# Reading a nanobody interface, mutation by mutation

A tryptophan on a helix, with a second tryptophan beside it and a glutamate one turn away, marks this site on a WYL domain-containing protein from Pseudomonas. The binder is a nanobody of 116 residues.

Target sequence: MELIADVHPQIATLLRETPLSHQQDLSDLPSEDWKRLHAKVPLDRETLWWIFGLNDNIRVHAPQVWVDEIRQRLRSMQAFYLEACPA

Starting nanobody: QVQLVESGGGLVQPGGRLRLSCAASGFTFSLFILQWYRQSPGTERELVAAIASFGGITDYGDSVKGRFTISRDNAKTTVYLEMNSLKPEDTATYYCSAFTPSGRYWGRGTQVTVSS

Co-folded model of the target and the binder:
Amino acid sequence: MELIADVHPQIATLLRETPLSHQQDLSDLPSEDWKRLHAKVPLDRETLWWIFGLNDNIRVHAPQVWVDEIRQRLRSMQAFYLEACPA
Amino acid sequence: QVQLVESGGGLVQPGGRLRLSCAASGFTFSLFILQWYRQSPGTERELVAAIASFGGITDYGDSVKGRFTISRDNAKTTVYLEMNSLKPEDTATYYCSAFTPSGRYWGRGTQVTVSS
């Protein structure tokens, strides 16, 4: 499965040292120092859990099934992190 | 050269405590999920605990939840397992593991025996 994401420069540096696959590509983005990541990765729960652990250092664009799961998790977590805006 | 070296295993009485350590080298530690697995003779390895790349989330097997705590120190490239309220059922070889989508590394294991 093709992972398409933007990653923080620190993550990009680490990924150059330890690529996710032989077909990993990291390219520049306009107007920011984050990098566009393309890599073939397994479509499984352990890989998704690895992505969750990168937290706000990754913006996932594809596959859509992972984007949807990330959005659902963020909605579920909102109450823990919105202390400054009680309903 | 990748190395994962477990330590801290041993013989302990039921209800006792142990702290396992796994020292890592030869790879980009902070990029990897760190995990503890265990295996008794004649069984499959089972996940005991996992901690995310930057330590933000953890996960535990049902049989150890509330008794074991995983943690990591990225500066020391070390992952820990604090084991409390140990039971005879916890007797196993405990293995350190490191995972990214590109692959997985294993340590040699350390023996934990819970017996009176």
């Amino acid at each position: 499965m093709e992972l398409i994401a933007d990653v923080h420069p620190q993550i990009a540096t680490l990924l150059r040292e330890t690529p996710l696959s032989h077909q990993q590509d990291l390219s520049d983005l306009p107007s920011e120092d984050w990098k566009r990541l393309h890599a073939k990765v397994p479509l499984d729960r352990e890989t998704l859990w690895w992505i969750f652990g990168l937290n706000d250092n990754i913006r996932v664009h594809a596959p859509q099934v992972w984007v949807d799961e990330i959005r659902q998790r963020l909605r579920s977590m909102q109450a823990f992190y919105l202390e400054a805006c009680p309903a | 050269q990748v190395q994962l070296v477990e330590s801290g295993g041993g013989l302990v009485q039921p209800g006792g405590r142990l702290r396992l350590s796994c020292a890592a080298s030869g790879f980009t530690f902070s990029l990897f999920i760190l995990q503890w697995y265990r295996q008794s003779p004649g069984t499959e390895r089972e996940l005991v605990a996992a901690i995310a790349s930057f330590g933000g989330i953890t996960d535990y097997g049902d049989s150890v939840k509330g008794r074991f705590t995983i943690s990591r120190d990225n500066a020391k490239t070390t992952v820990y397992l604090e084991m409390n309220s140990l039971k005879p059922e916890d007797t196993a070889t405990y293995y350190c593991s490191a995972f990214t989508p590109s692959g997985r590394y294993w340590g040699r294991g350390t023996q934990v025996t819970v017996s009176s």

Every structure and outcome here is a computed prediction, with no affinity measurement behind it. Residues are numbered sequentially along each chain, without an antibody numbering scheme.

That central tryptophan is the target's W50, and its neighbours are W49 and E46. The nanobody meets them with its three binding loops, CDR1, CDR2 and CDR3. All mutations are in the nanobody, and each design is built from and compared with the best design so far.

## 1. I57W + P101W + R104H

Problem: Would I57W + P101W + R104H be predicted to disrupt binding to the target?

Solution: Yes, severely, and the mutations are dropped. Beforehand, I57 in CDR2 touches the target's W49. In CDR3, P101 nestles among the target's L20, V41, T47 and W50, while R104 forms a salt bridge with its E46. The mutant cannot be placed reliably. Crowding by the tryptophans and loss of charge are both plausible causes, but this design cannot separate them.

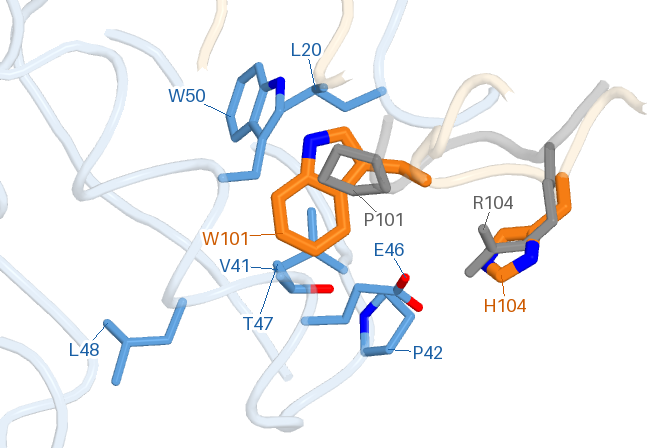
P101W and R104H are overlaid on the earlier pose near target L20, E46 and W50, with old side chains gray, new ones orange and target residues blue. Here and below, any dashes link polar atoms that lie close in one sampled model; only those that persist from model to model count as bonds in the text.

## 2. F54Y

Problem: Should F54Y go into an affinity-maturation round?

Solution: It is optional, since predicted binding seems unaffected, and F54 stays. Either ring at this CDR2 position rests against the target's I11 and L54. The tyrosine version adds a hydrogen bond to target G53, but it runs between backbones, so the new hydroxyl appears to contribute little.

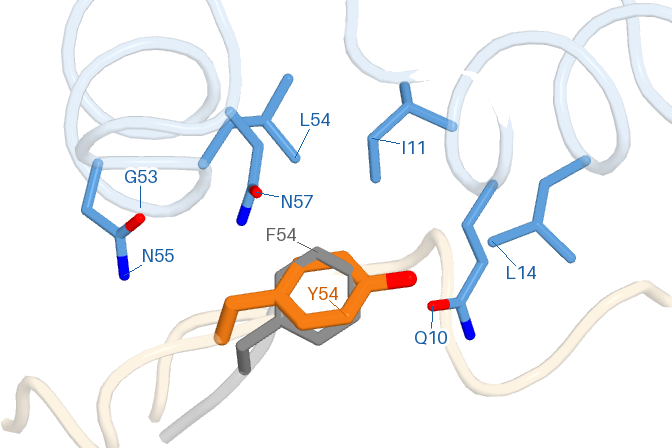
F54Y is shown with target I11, G53 and L54.

## 3. A52G

Problem: Is the interaction with the target likely to be reinforced by A52G?

Solution: Yes, it is predicted to be reinforced, and this becomes the best design so far. A52 in CDR2 touches the target's W49 and G53, whereas glycine only grazes W49. Lost contact does not explain a gain. Perhaps removing the methyl group lets the loop settle differently, since the nanobody's I57 now reaches target F52 and G53 as well as W49.

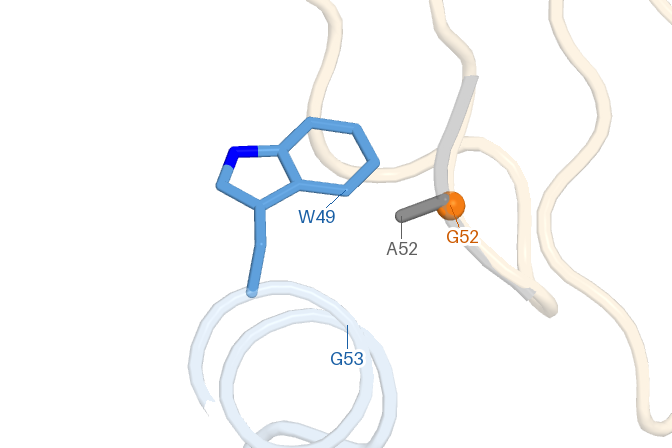
A52G is shown beside target W49 and G53.

## 4. I33T

Problem: Is predicted binding to the target lower or higher after I33T?

Solution: Much lower, so I33 stays. This CDR1 isoleucine lies against the target's W49 and W50, and with threonine the model finds no trustworthy arrangement of the complex. A smaller, more polar side chain may cover the rings less well in this design, though there are no new contacts to check that against.

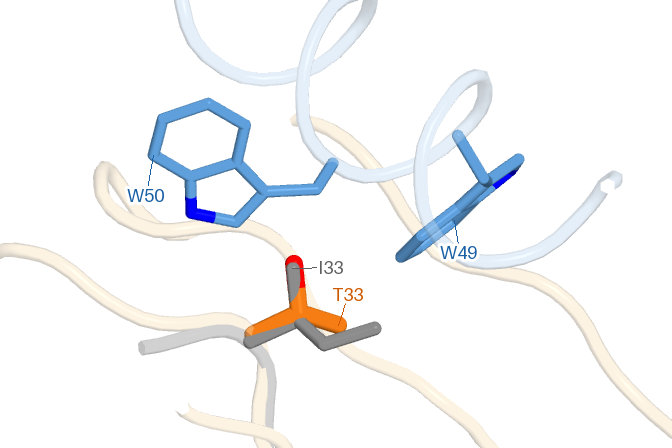
I33T is overlaid on the earlier pose beside target W49 and W50.

## 5. S53Q + F54L + I57M

Problem: Would S53Q + F54L + I57M be expected to disrupt binding?

Solution: No, predicted binding is enhanced, and all three CDR2 mutations are carried forward. Where S53 only brushes the target, glutamine hydrogen-bonds to the backbone of target W50 and leans on target G53 and L54. Leucine at 54 gives up phenylalanine's hold on target I11, L54 and N57, keeping only glancing contacts. M57 covers target W49, F52 and G53, as isoleucine does.

The nanobody's S102 also gains a hydrogen bond to the backbone of target P19. Glutamine's longer reach is an appealing explanation, but no single mutation can take the credit.

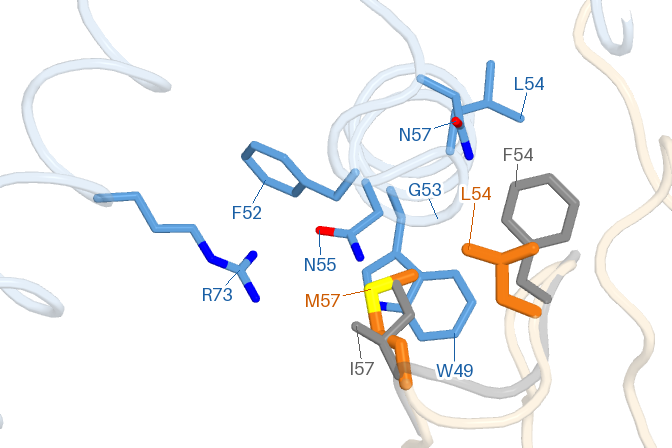
I57M and F54L are shown with target W49, F52, G53 and L54.

## 6. Q35Y + Q53S + P101F

Problem: Should Q35Y + Q53S + P101F go into an affinity-maturation round?

Solution: No, the set seems to undermine predicted binding badly and is discarded. It replaces Q35 in CDR1, which hydrogen-bonds to target E46, and Q53, which bonds to the backbone of target W50. It also puts a large ring in P101's niche by target L20 and V41. No dependable pose emerges, and the blame cannot be divided.

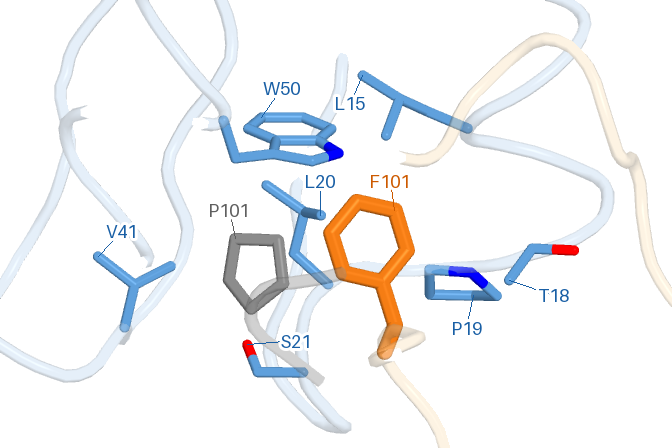
P101F is overlaid on the earlier pose near target L20, V41 and W50.

## 7. R104L

Problem: Is the interaction likely to be reinforced by R104L?

Solution: No, it is predicted to be undermined, so arginine stays. Leucine cannot replace the salt bridge to the target's E46 and finds no lasting contact of its own. The nanobody's Q35 loses its hydrogen bond to E46 too. The acidic side chain probably favors a positive partner.

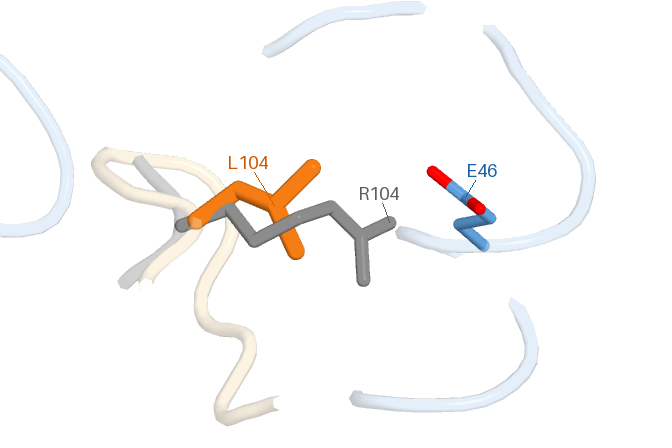
R104L is shown with target E46.

## 8. T100N

Problem: Is predicted binding lower or higher after T100N?

Solution: Much lower, and T100 is retained. This CDR3 threonine hardly meets the target's W50, while asparagine presses against it. In CDR1, however, T28 loses a hydrogen bond to target E17, and L31 loses its packing against target T18 and W50. The local gain seems to come at the cost of unseating a neighbouring loop.

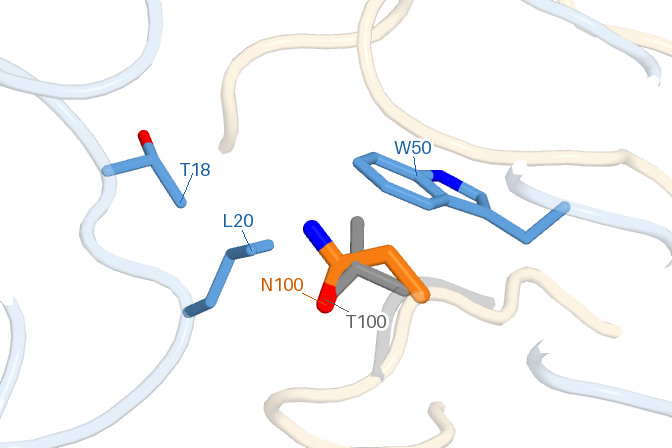
T100N is shown with target T18, L20 and W50.

## 9. F99W

Problem: Would F99W be predicted to disrupt binding?

Solution: Yes, modelled binding weakens, so F99 stays. Both rings at this CDR3 position touch the target's E46, T47 and W50, but with tryptophan the nanobody's Q35 no longer bonds to E46. The larger ring reaches no new partner and may strain the fit.

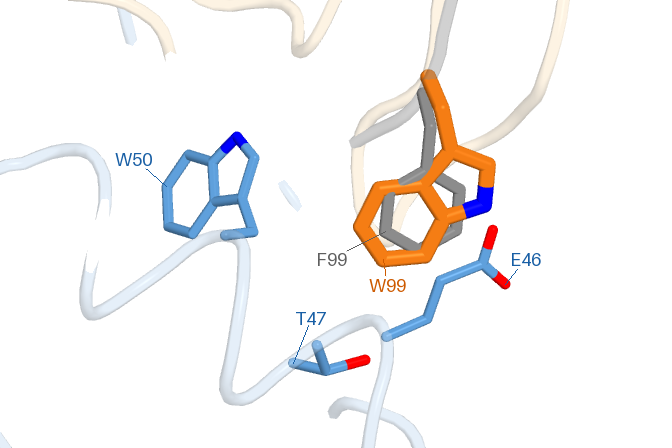
F99W is shown against target E46, T47 and W50.

## 10. L31R

Problem: Should L31R go into an affinity-maturation round?

Solution: No, it seems to damage predicted binding severely and is left out. L31 in CDR1 sits among the target's L14, L15, T18 and W50, and its backbone hydrogen-bonds to W50. With arginine, the complex cannot be modelled with confidence. Burying a charge in this largely nonpolar hollow is probably costly.

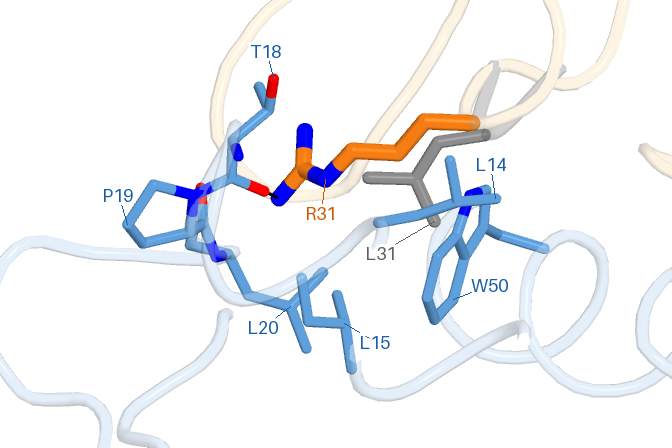
L31R is shown with target L14, L15, T18 and W50.

## 11. S102I

Problem: Is the interaction likely to be reinforced by S102I?

Solution: No, it is likely undermined in the model, and serine stays. S102 in CDR3 touches target L20 and hydrogen-bonds to the backbone of target P19. Isoleucine trades that bond for a backbone-to-backbone one with L20 and touches both L20 and target S21. These contacts do not clearly explain the decline, though a small polar residue may suit this loop better.

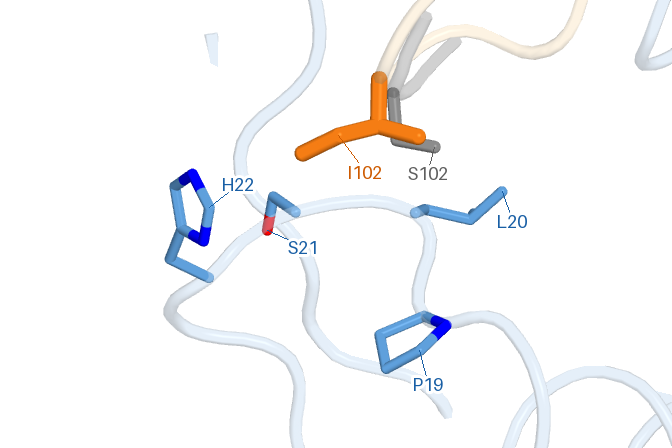
S102I is shown beside target P19, L20 and S21.

## 12. F99L

Problem: Is predicted binding lower or higher after F99L?

Solution: Lower, so F99 again stays. Leucine keeps contact with the target's E46 but loses T47 and W50. The hydrogen bonds from the nanobody's Q35 and S102 also disappear. Leucine is hydrophobic, but apparently lacks the breadth to span this surface.

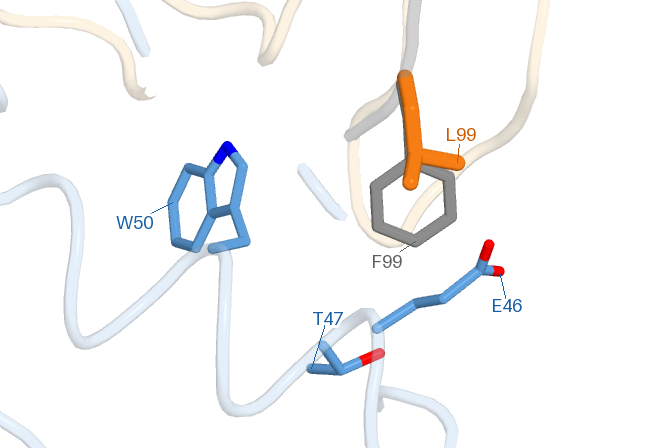
F99L is shown against target E46, T47 and W50.

## 13. I33T

Problem: Would I33T, made on the present best design, be predicted to disrupt binding?

Solution: No, it enhances predicted binding and is carried forward. Threonine touches the target's W49 and W50 just as isoleucine does, while the nanobody's Q35 and S102 lose their hydrogen bonds to target E46 and P19. The contacts do not explain the gain, but they suggest those bonds are dispensable.

The same mutation fares very badly in design 4, before S53Q + F54L + I57M. Its effect therefore seems to depend on the neighbouring CDR2.

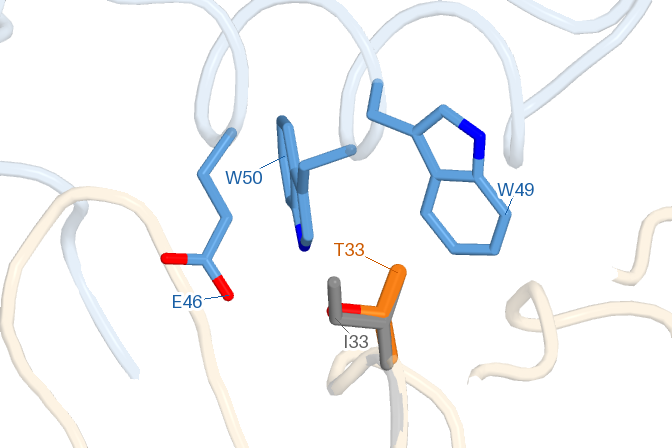
I33T is shown with target E46, W49 and W50.

## 14. L31F + A50E + P101E

Problem: Should L31F + A50E + P101E go into an affinity-maturation round?

Solution: No, predicted binding falls sharply, and none is kept. L31 fills the hollow by target L14 and L15, A50 in CDR2 touches target W49, and P101 fits between target L20 and W50. The mutant has no reliable pose. Extra bulk and two negative charges at mostly nonpolar contacts could each do harm, but their effects cannot be told apart.

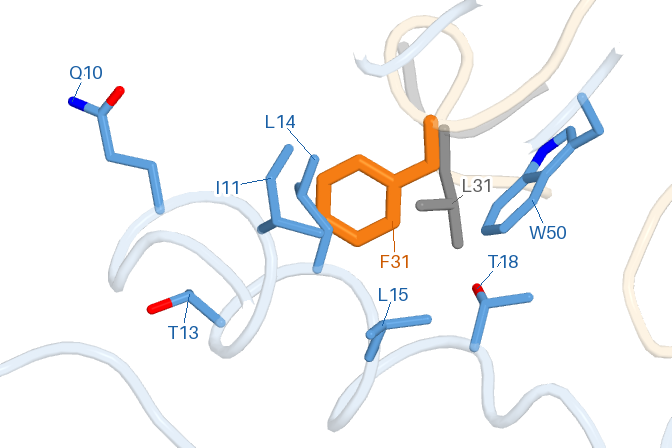
L31F is overlaid on the earlier pose near target L14, L15, T18 and W50.

## 15. R104E

Problem: Is the interaction likely to be reinforced by R104E?

Solution: No, it is predicted to be greatly undermined, and R104 remains. The salt bridge to target E46 vanishes, and glutamate makes no stable contact. New packing of the nanobody's Q53 against target W50 does not compensate. Neutral leucine hurts here and an acid hurts more, which is consistent with repulsion from E46.

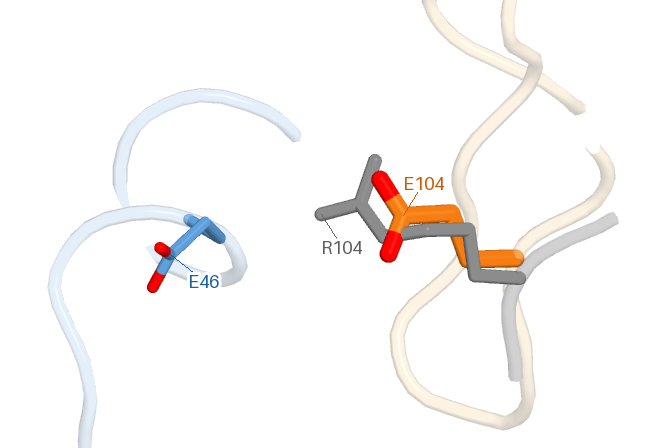
R104E is shown with target E46.

## 16. F99V

Problem: Is predicted binding lower or higher after F99V?

Solution: Much lower, so phenylalanine is kept. Valine touches only the target's E46, giving up T47 and W50. With tryptophan and leucine also falling short, this position seems to need both the size and the shape of a phenyl ring.

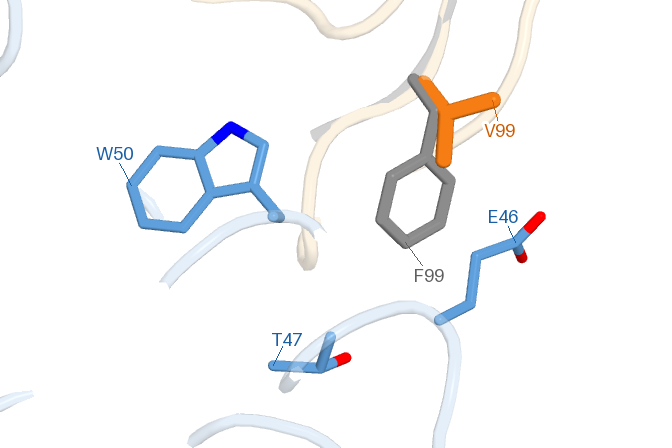
F99V is shown against target E46, T47 and W50.

## What this target wants

The best design overall is design 13, which carries I33T + A52G + S53Q + F54L + I57M. It is predicted to bind far better than the starting nanobody, and its interface is modelled with confidence.

Final nanobody: QVQLVESGGGLVQPGGRLRLSCAASGFTFSLFTLQWYRQSPGTERELVAAIGQLGGMTDYGDSVKGRFTISRDNAKTTVYLEMNSLKPEDTATYYCSAFTPSGRYWGRGTQVTVSS

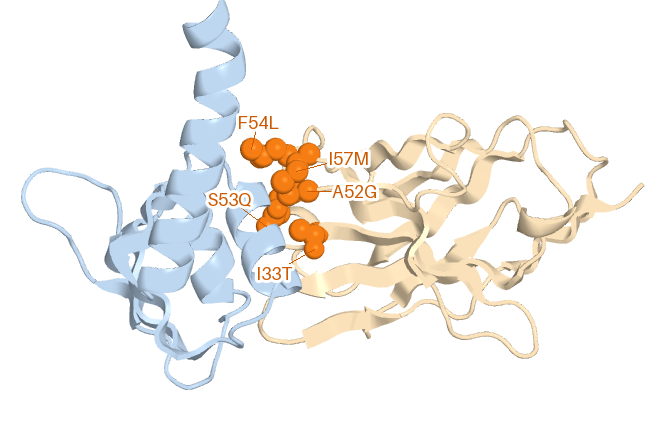
The whole final complex shows the target in pale blue and the nanobody in pale orange, with side chains that differ from the start as orange spheres.

The predictions favor well-fitted, mostly nonpolar side chains around the target's W50: leucine at nanobody position 31, phenylalanine at 99 and proline at 101, although that proline is only ever replaced alongside other mutations. They also favor a positive charge at 104, facing target E46. At the edge, the nanobody's T28 hydrogen-bonds to target E17 and T18.

In CDR2, the preference is for glycine at 52 and, as a group, glutamine at 53, leucine at 54 and methionine at 57, along the target helix that carries W49. Threonine at nanobody position 33 is favored only with that group in place.

The predictions argue against a charge at 31, a larger or smaller side chain at 99, and a neutral or acidic one at 104. They also favor leaving the nanobody's T100 and S102 alone, since a new local contact can accompany a poorer fit overall.